Shaping a nanobody against a Bacteroidota response regulator

The target is a response regulator from Bacteroidota, or possibly one domain of it: MYKIQIKNVLLAEDDEEDVLLFETVLSELNQEVKVDVASDGNELMKILNQVATLPEMIFLDLNMPHKNGFECLREIKSNEKWNSIKIVILSTSSQPQQIETAYKGGADLYLAKPVSYTHFKNMMEKCLSLNWEDLKQTVF

The starting binder is a nanobody of 116 residues: QLQLVESGGGLVQAGGSLRLSCTASGSAFIMGWFRQGPGKEREFVAYIYWYKDGTYYADSVKGRFTISRDNAKNTLYLQMNSLKSEDTAVYYCAAQPLDFLLGTVWGKGTRVTVSS

The predicted pose of the binder on its target:
Amino acid sequence: MYKIQIKNVLLAEDDEEDVLLFETVLSELNQEVKVDVASDGNELMKILNQVATLPEMIFLDLNMPHKNGFECLREIKSNEKWNSIKIVILSTSSQPQQIETAYKGGADLYLAKPVSYTHFKNMMEKCLSLNWEDLKQTVF
Amino acid sequence: QLQLVESGGGLVQAGGSLRLSCTASGSAFIMGWFRQGPGKEREFVAYIYWYKDGTYYADSVKGRFTISRDNAKNTLYLQMNSLKSEDTAVYYCAAQPLDFLLGTVWGKGTRVTVSS
């Protein structure tokens, strides 16, 4: 029923354990998904300037060294070359004000980091299966 | 817990207009309207992104219905113009909470009856 068709994902995350968890989960969901990793906001911007094929989706940790996630979100969404990339915020915060700020800054989805592997896998499967062109098929 | 309360339904003459409201008790990423006519399955009417631009309509209501939002009042609207007898249904507000894993939340519905 749900089909993951995304092929290129970029993860911006400085925590090596979270990176490993993310890569493991995506590999289990669909081995064909390519994951590039940026360990901070400056590396994220460098990758975007250098790649031949833009990622279809970026998972973005808001708290990164050198250039925080809100700065990255703003910069990506204000750039005509990059503003169509789907940006999913991953954060440990469930504060409504932070969530609202992320969406106002252009985030396409905000996900609270779950405490269990199984919940994270289910969350990622649903997220990667979204039909952004027609959300009534996959959201409602 | 996110809760949705619809209002504004009623009896209206064909060709008339009606505005539905849906007040949410919390935040949603996307909100929309669905309807269920007598003896029919629930069908999509329209949805709107809550924090960015974007509206989408079923073909049967395009040009006649307008979905909108007032974020300050946390309220979703459906303006229904040029109503037809086929628009008679219970109209449901729907929302996907910001916590994506919680799934879709539905209101209890508000009845719209279009008389000829």

The site combines helix, strand and loop. Binder Phe29 and Leu98 meet target Tyr103, binder Phe100 lies against target Leu109, Leu111, Lys126 and Leu130, and several binder side chains gather around target Leu135 and Phe140. All structures and binding effects described here are computed, not measured. Residues are numbered sequentially along each chain, without an antibody scheme. Each step mutates the best design so far, and its mutations are carried forward only where stated.

The first step changes glutamine 96 to arginine and glycine 103 to glutamate, and the variant is predicted to bind worse. Gln96 had rested on target Val139, while Gly103 had no stable contact. The variant cannot be placed reliably, so neither mutation can be singled out.

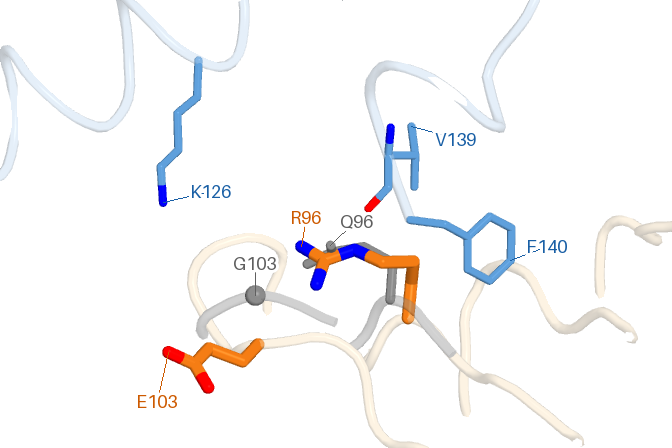
Glutamine 96 to arginine and glycine 103 to glutamate, with old side chains gray, new ones orange, and target Lys126, Val139 and Phe140 blue. Each close-up shows one of several predicted models, with close polar atoms joined by dashes; the text counts only contacts that most of the models share.

Changing phenylalanine 29 to lysine and glycine 103 to glutamine makes predicted binding weaker. Phe29 had touched target Tyr103, Leu109, Trp132 and Val139. A charge may be costly among these largely nonpolar neighbors, but the new pose is too uncertain to tell.

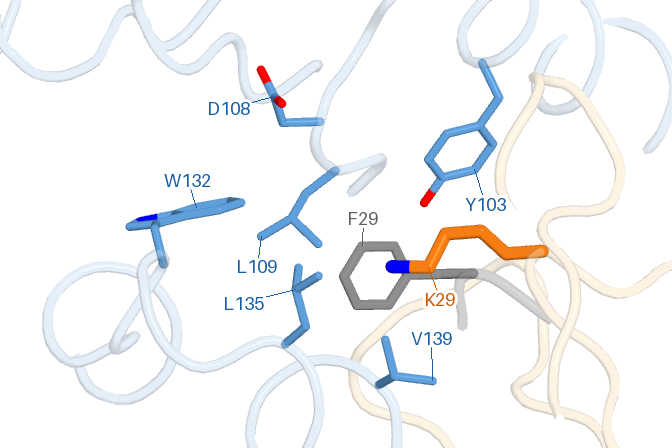
Phenylalanine 29 to lysine, near target Tyr103, Leu109 and Trp132.

Phenylalanine 29 to methionine, glycine 32 to glutamate and tyrosine 51 to phenylalanine together give a far poorer predicted binder. Phe29 and Tyr51 had both met target Tyr103, and Gly32 had grazed target Phe140. No dependable structure emerges to explain the loss.

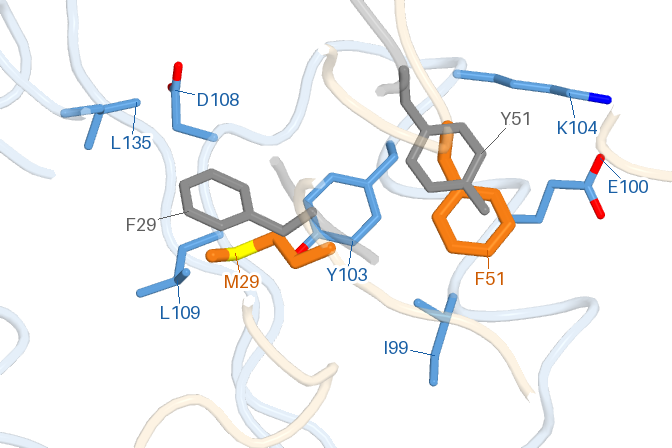
Phenylalanine 29 to methionine and tyrosine 51 to phenylalanine, near target Glu100, Tyr103 and Leu109.

Glycine 32 to tryptophan is computed to be unfavorable. The new ring reaches target Thr138 and Phe140 and hydrogen bonds to the backbone of target Leu135. However, binder Ile30 and Phe34 lose Phe140, and binder Tyr47 loses its own bond to Leu135. The added bulk seems to displace existing contacts.

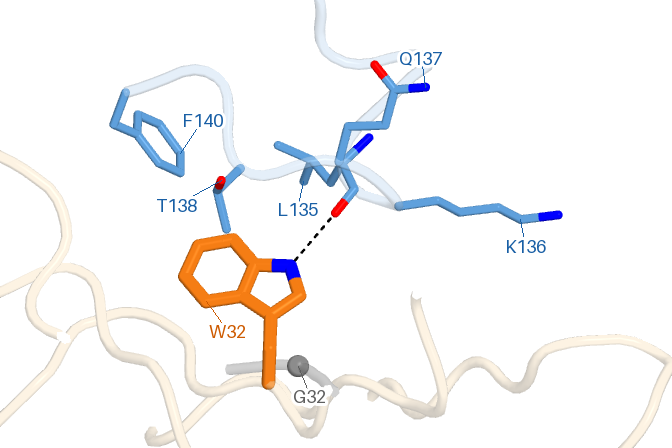
Glycine 32 to tryptophan, beside target Leu135, Thr138 and Phe140.

Tyrosine 51 to threonine leaves predicted binding about the same and is not kept. The shorter side chain gives up target Glu100 and Tyr103, and binder Lys52 loses its salt bridge to target Asp108. New hydrogen bonds, from binder Leu98 to target Tyr103 and binder Asp99 to target Ala112, may compensate.

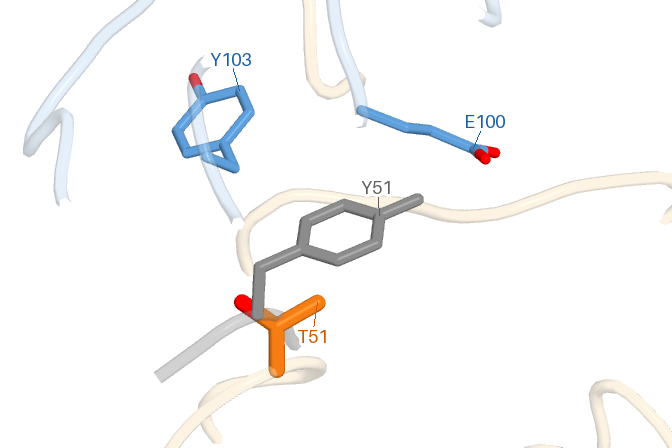
Tyrosine 51 to threonine, with target Glu100 and Tyr103.

With tyrosine 49 to alanine, glutamine 96 to leucine and phenylalanine 100 to glycine, the nanobody is much less likely to bind, by the model. The old residues had covered target Leu135, Val139 and the patch around Leu109, respectively. Removing two rings plausibly costs much of that packing, although the resulting pose is unreliable.

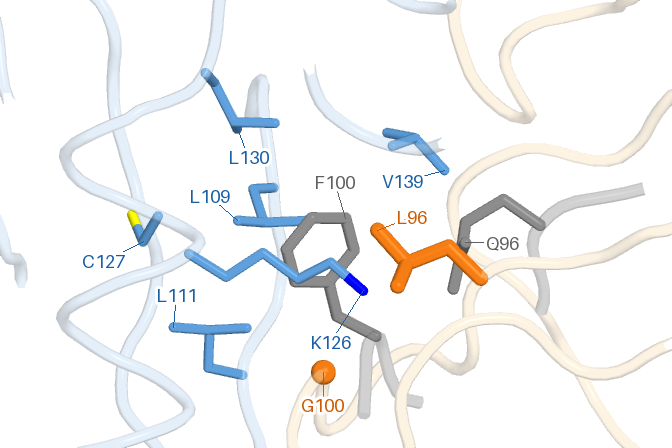
Phenylalanine 100 to glycine and glutamine 96 to leucine, near target Leu109, Leu130 and Val139.

Leucine 101 to asparagine is predicted to bind better and becomes the best design so far. Leu101 had touched only target Met123. Asn101 lies against target Leu111 and hydrogen bonds to target His119 and the Ala112 backbone, suggesting that an amide satisfies polar groups that leucine cannot. Nearby, the backbone of binder Leu98 gains a bond to target Tyr103, while binder Phe100 lets go of Leu111.

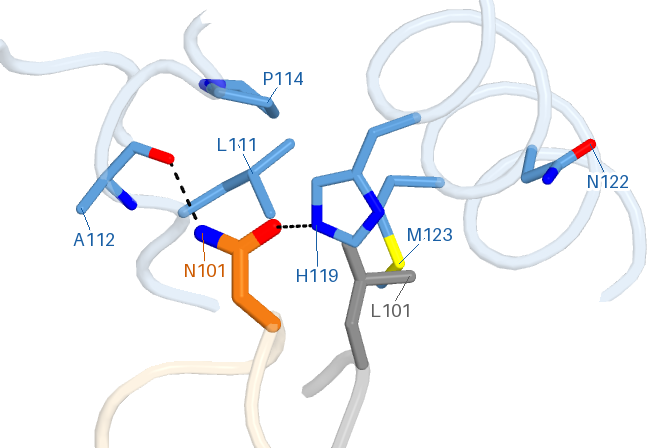
Leucine 101 to asparagine, among target Leu111, Ala112, His119 and Met123.

Changing aspartate 99 to phenylalanine makes predicted binding much weaker. Asp99 had accepted a hydrogen bond from the backbone of target Ala112. The ring touches target Ser94 and Ala112 but cannot make that bond, which is probably worth more than the added packing.

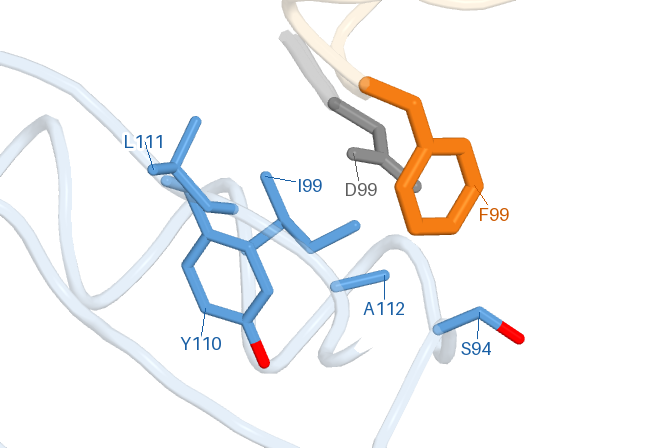
Aspartate 99 to phenylalanine, beside target Ser94 and Ala112.

The next step combines phenylalanine 29 to histidine, lysine 52 to arginine and glycine 54 to asparagine. It is computed to be favorable, and all three are kept. His29 preserves ring contact with target Tyr103 and Leu109 and adds a hydrogen bond to the backbone of target Asp108. Arg52 retains the salt bridge to Asp108, and its broad guanidinium group can donate several hydrogen bonds, here reaching the backbone of target Gly106 and Ala107. Asn54 makes no lasting contact. This step alone cannot divide the credit.

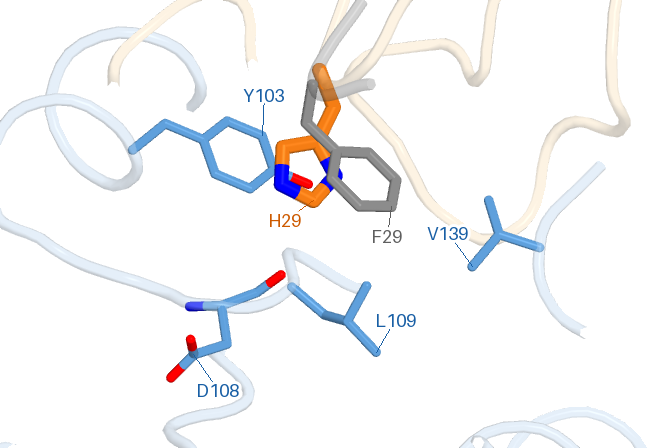
Phenylalanine 29 to histidine, with target Tyr103, Asp108 and Leu109.

Glycine 103 to glutamate with threonine 104 to proline yields a better predicted binder, and both are carried forward. Glu103 has no consistent partner, and Pro104 stays on target Phe140 while losing the threonine's bond to the backbone of target Val139. The contacts do not explain the gain, though proline may stiffen the loop.

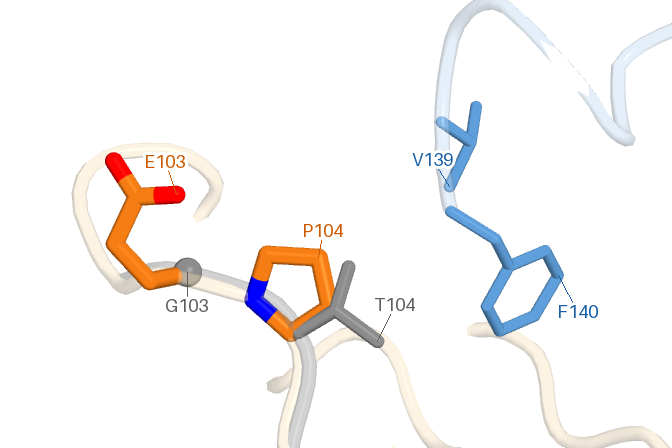
Threonine 104 to proline and glycine 103 to glutamate, near target Val139 and Phe140.

A variant with isoleucine 30 to tyrosine, arginine 52 to lysine and proline 104 to serine is predicted to bind worse. Tyr30 spreads over target Leu135, Val139 and Phe140, and Ser104 bonds to the Val139 backbone. These gains apparently fail to offset losing the arginine's backbone bonds, the proline's contact with Phe140, or both.

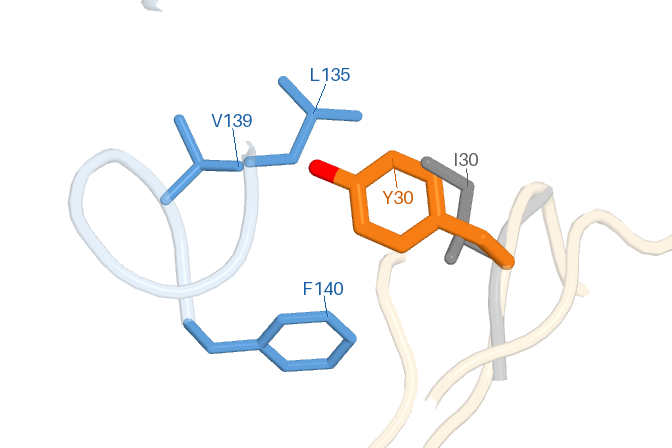
Isoleucine 30 to tyrosine, with target Leu135, Val139 and Phe140.

Histidine 29 to phenylalanine, arginine 52 to serine and leucine 98 to valine are together computed to be strongly unfavorable. Positions 29 and 52 both lose their polar links to target Asp108. Val98 reaches only target Ile99, whereas leucine also covered Pro96, Glu100 and Tyr103 of that helix. Any of these losses could contribute.

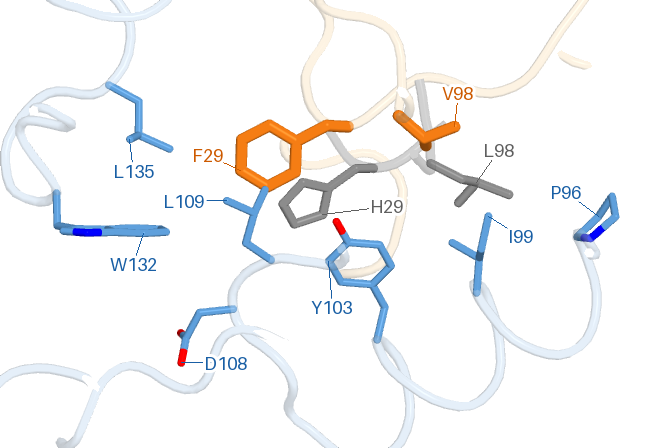
Histidine 29 to phenylalanine and leucine 98 to valine, near target Ile99, Tyr103 and Asp108.

Pairing histidine 29 to phenylalanine with asparagine 101 to leucine makes predicted binding far weaker. Phe29 adds contact with target Leu135, and Leu101 settles on target Asn122 and Met123. Hydrogen bonds to target Asp108, Ala112 and His119 disappear, and nonpolar contact seems a poor substitute.

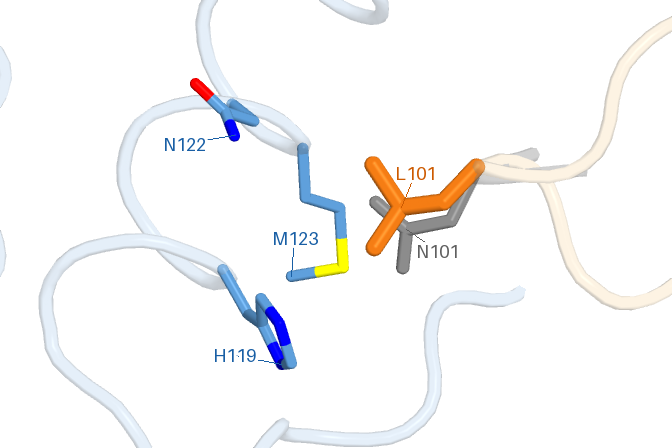
Asparagine 101 to leucine near target His119, Asn122 and Met123, with the old binder overlaid on the new pose.

After histidine 29 to phenylalanine, tyrosine 49 to serine and asparagine 101 to serine, the design is less likely to bind, by the model. Phe29 lacks the bond to target Asp108, and Ser49 falls short of target Leu135. Ser101 loses target His119 but keeps the bond to target Ala112, which may limit the damage.

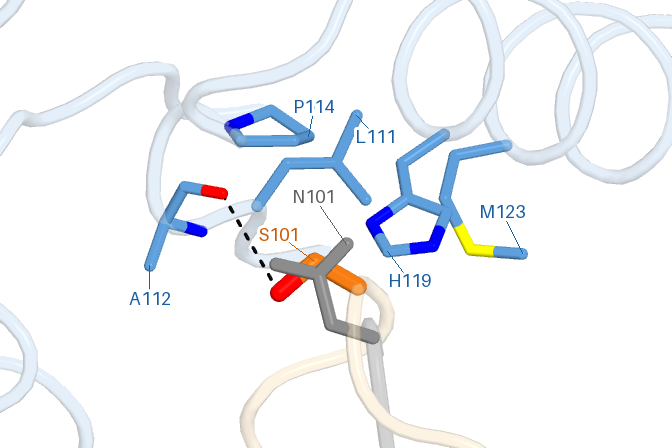
Asparagine 101 to serine, with target Ala112, His119 and Met123.

Mutating histidine 29, phenylalanine 100 and asparagine 101 all to leucine produces a much poorer predicted binder. The hydrogen bonds at positions 29 and 101 vanish. Leu100 keeps target Leu109 and Lys126 but loses target Met123, Cys127 and Leu130, along with a backbone bond to target Tyr110, so it appears to fill this patch less well.

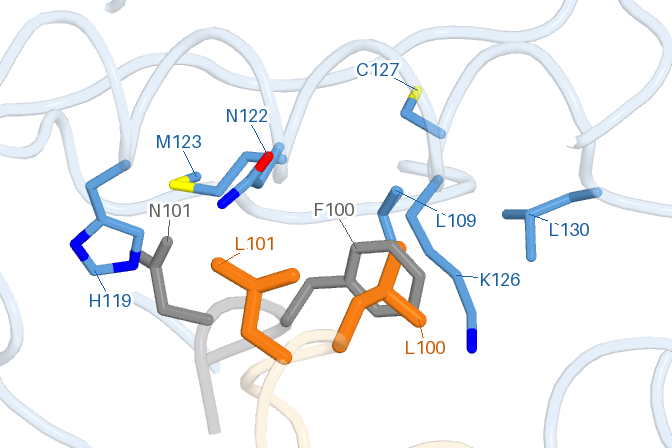
Phenylalanine 100 and asparagine 101 to leucine, near target Leu109, His119, Met123 and Lys126.

With methionine 31 to tyrosine, leucine 98 to valine and phenylalanine 100 to valine, the nanobody is predicted to bind far worse. Met31 had only brushed target Phe140, whereas Leu98 and Phe100 had packed extensively. Valine may be too short to replace them, but there is no trustworthy pose to confirm this.

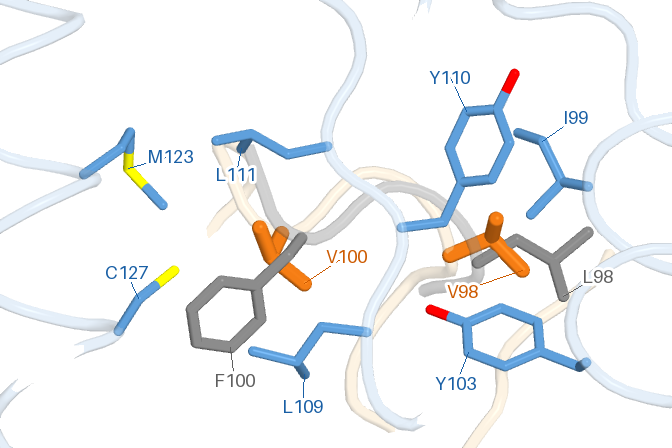
Phenylalanine 100 and leucine 98 to valine, overlaid on the earlier design's pose near target Ile99, Tyr103 and Leu109.

Histidine 29 to phenylalanine, made alone, is computed to be highly unfavorable. The ring still meets target Tyr103 and Leu109 but cannot bond to the backbone of target Asp108. Binder Arg52 also loses its salt bridge, and binder Tyr51 its bond to target Glu100. This isolates the value of His29 in this design, where it may organize a wider polar network.

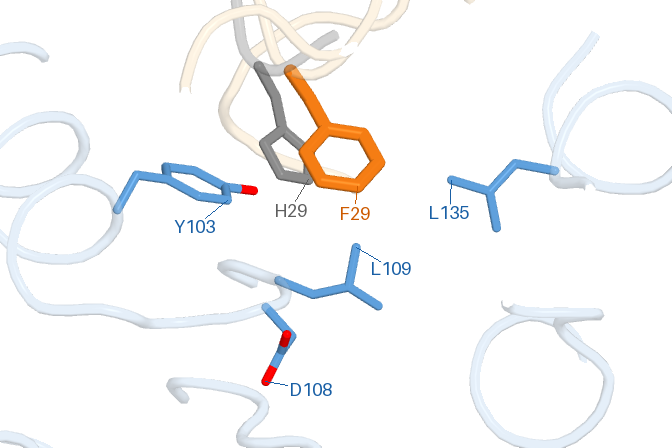
Histidine 29 to phenylalanine, with target Tyr103, Asp108, Leu109 and Leu135.

Tyrosine 51 to lysine makes predicted binding much weaker. Tyr51 had bonded to target Glu100 and lain along target Tyr103 and Lys104. Lys51 merely skims target Ala107, and binder Arg52 loses its salt bridge and backbone bonds. Since threonine was tolerated earlier, the cause may be the extra positive charge beside Arg52, or a greater reliance on tyrosine in this later design.

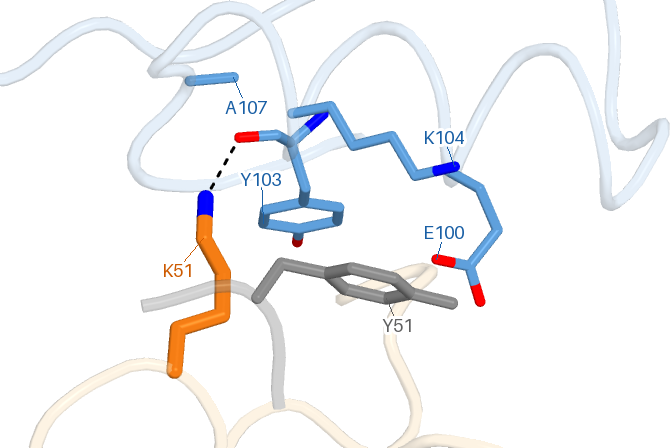
Tyrosine 51 to lysine, near target Glu100, Tyr103, Lys104 and Ala107.

The best design overall, predicted to bind far better than the start, carries His29, Arg52, Asn54, Asn101, Glu103 and Pro104: QLQLVESGGGLVQAGGSLRLSCTASGSAHIMGWFRQGPGKEREFVAYIYWYRDNTYYADSVKGRFTISRDNAKNTLYLQMNSLKSEDTAVYYCAAQPLDFNLEPVWGKGTRVTVSS

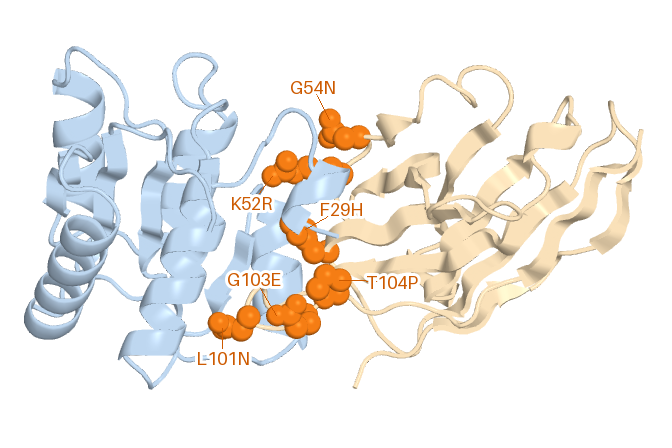
The final complex, with the target pale blue, the binder pale orange and side chains that differ from the start as orange spheres.

The predictions favor a binder that combines hydrophobic packing with well-placed hydrogen bonds, many to the target's backbone. The packing comes from binder Leu98 on the helix bearing target Tyr103, binder Phe100 between target Leu109 and Met123, and binder Ile30, Phe34, Tyr47 and Pro104 around target Phe140. The best-supported polar choices are histidine at 29 for target Asp108, aspartate at 99 for target Ala112, and asparagine at 101 for target Ala112 and His119. Tyrosine at 51 and arginine at 52 extend this network, although Arg52, like Pro104, is favored only as part of a group of mutations.

The predictions argue against replacing the polar residues at binder positions 29, 99 and 101 with nonpolar ones, adding bulk at 32, or placing lysine at 51. Shrinking Leu98 or Phe100 also looks risky, though that evidence comes only from combined mutations.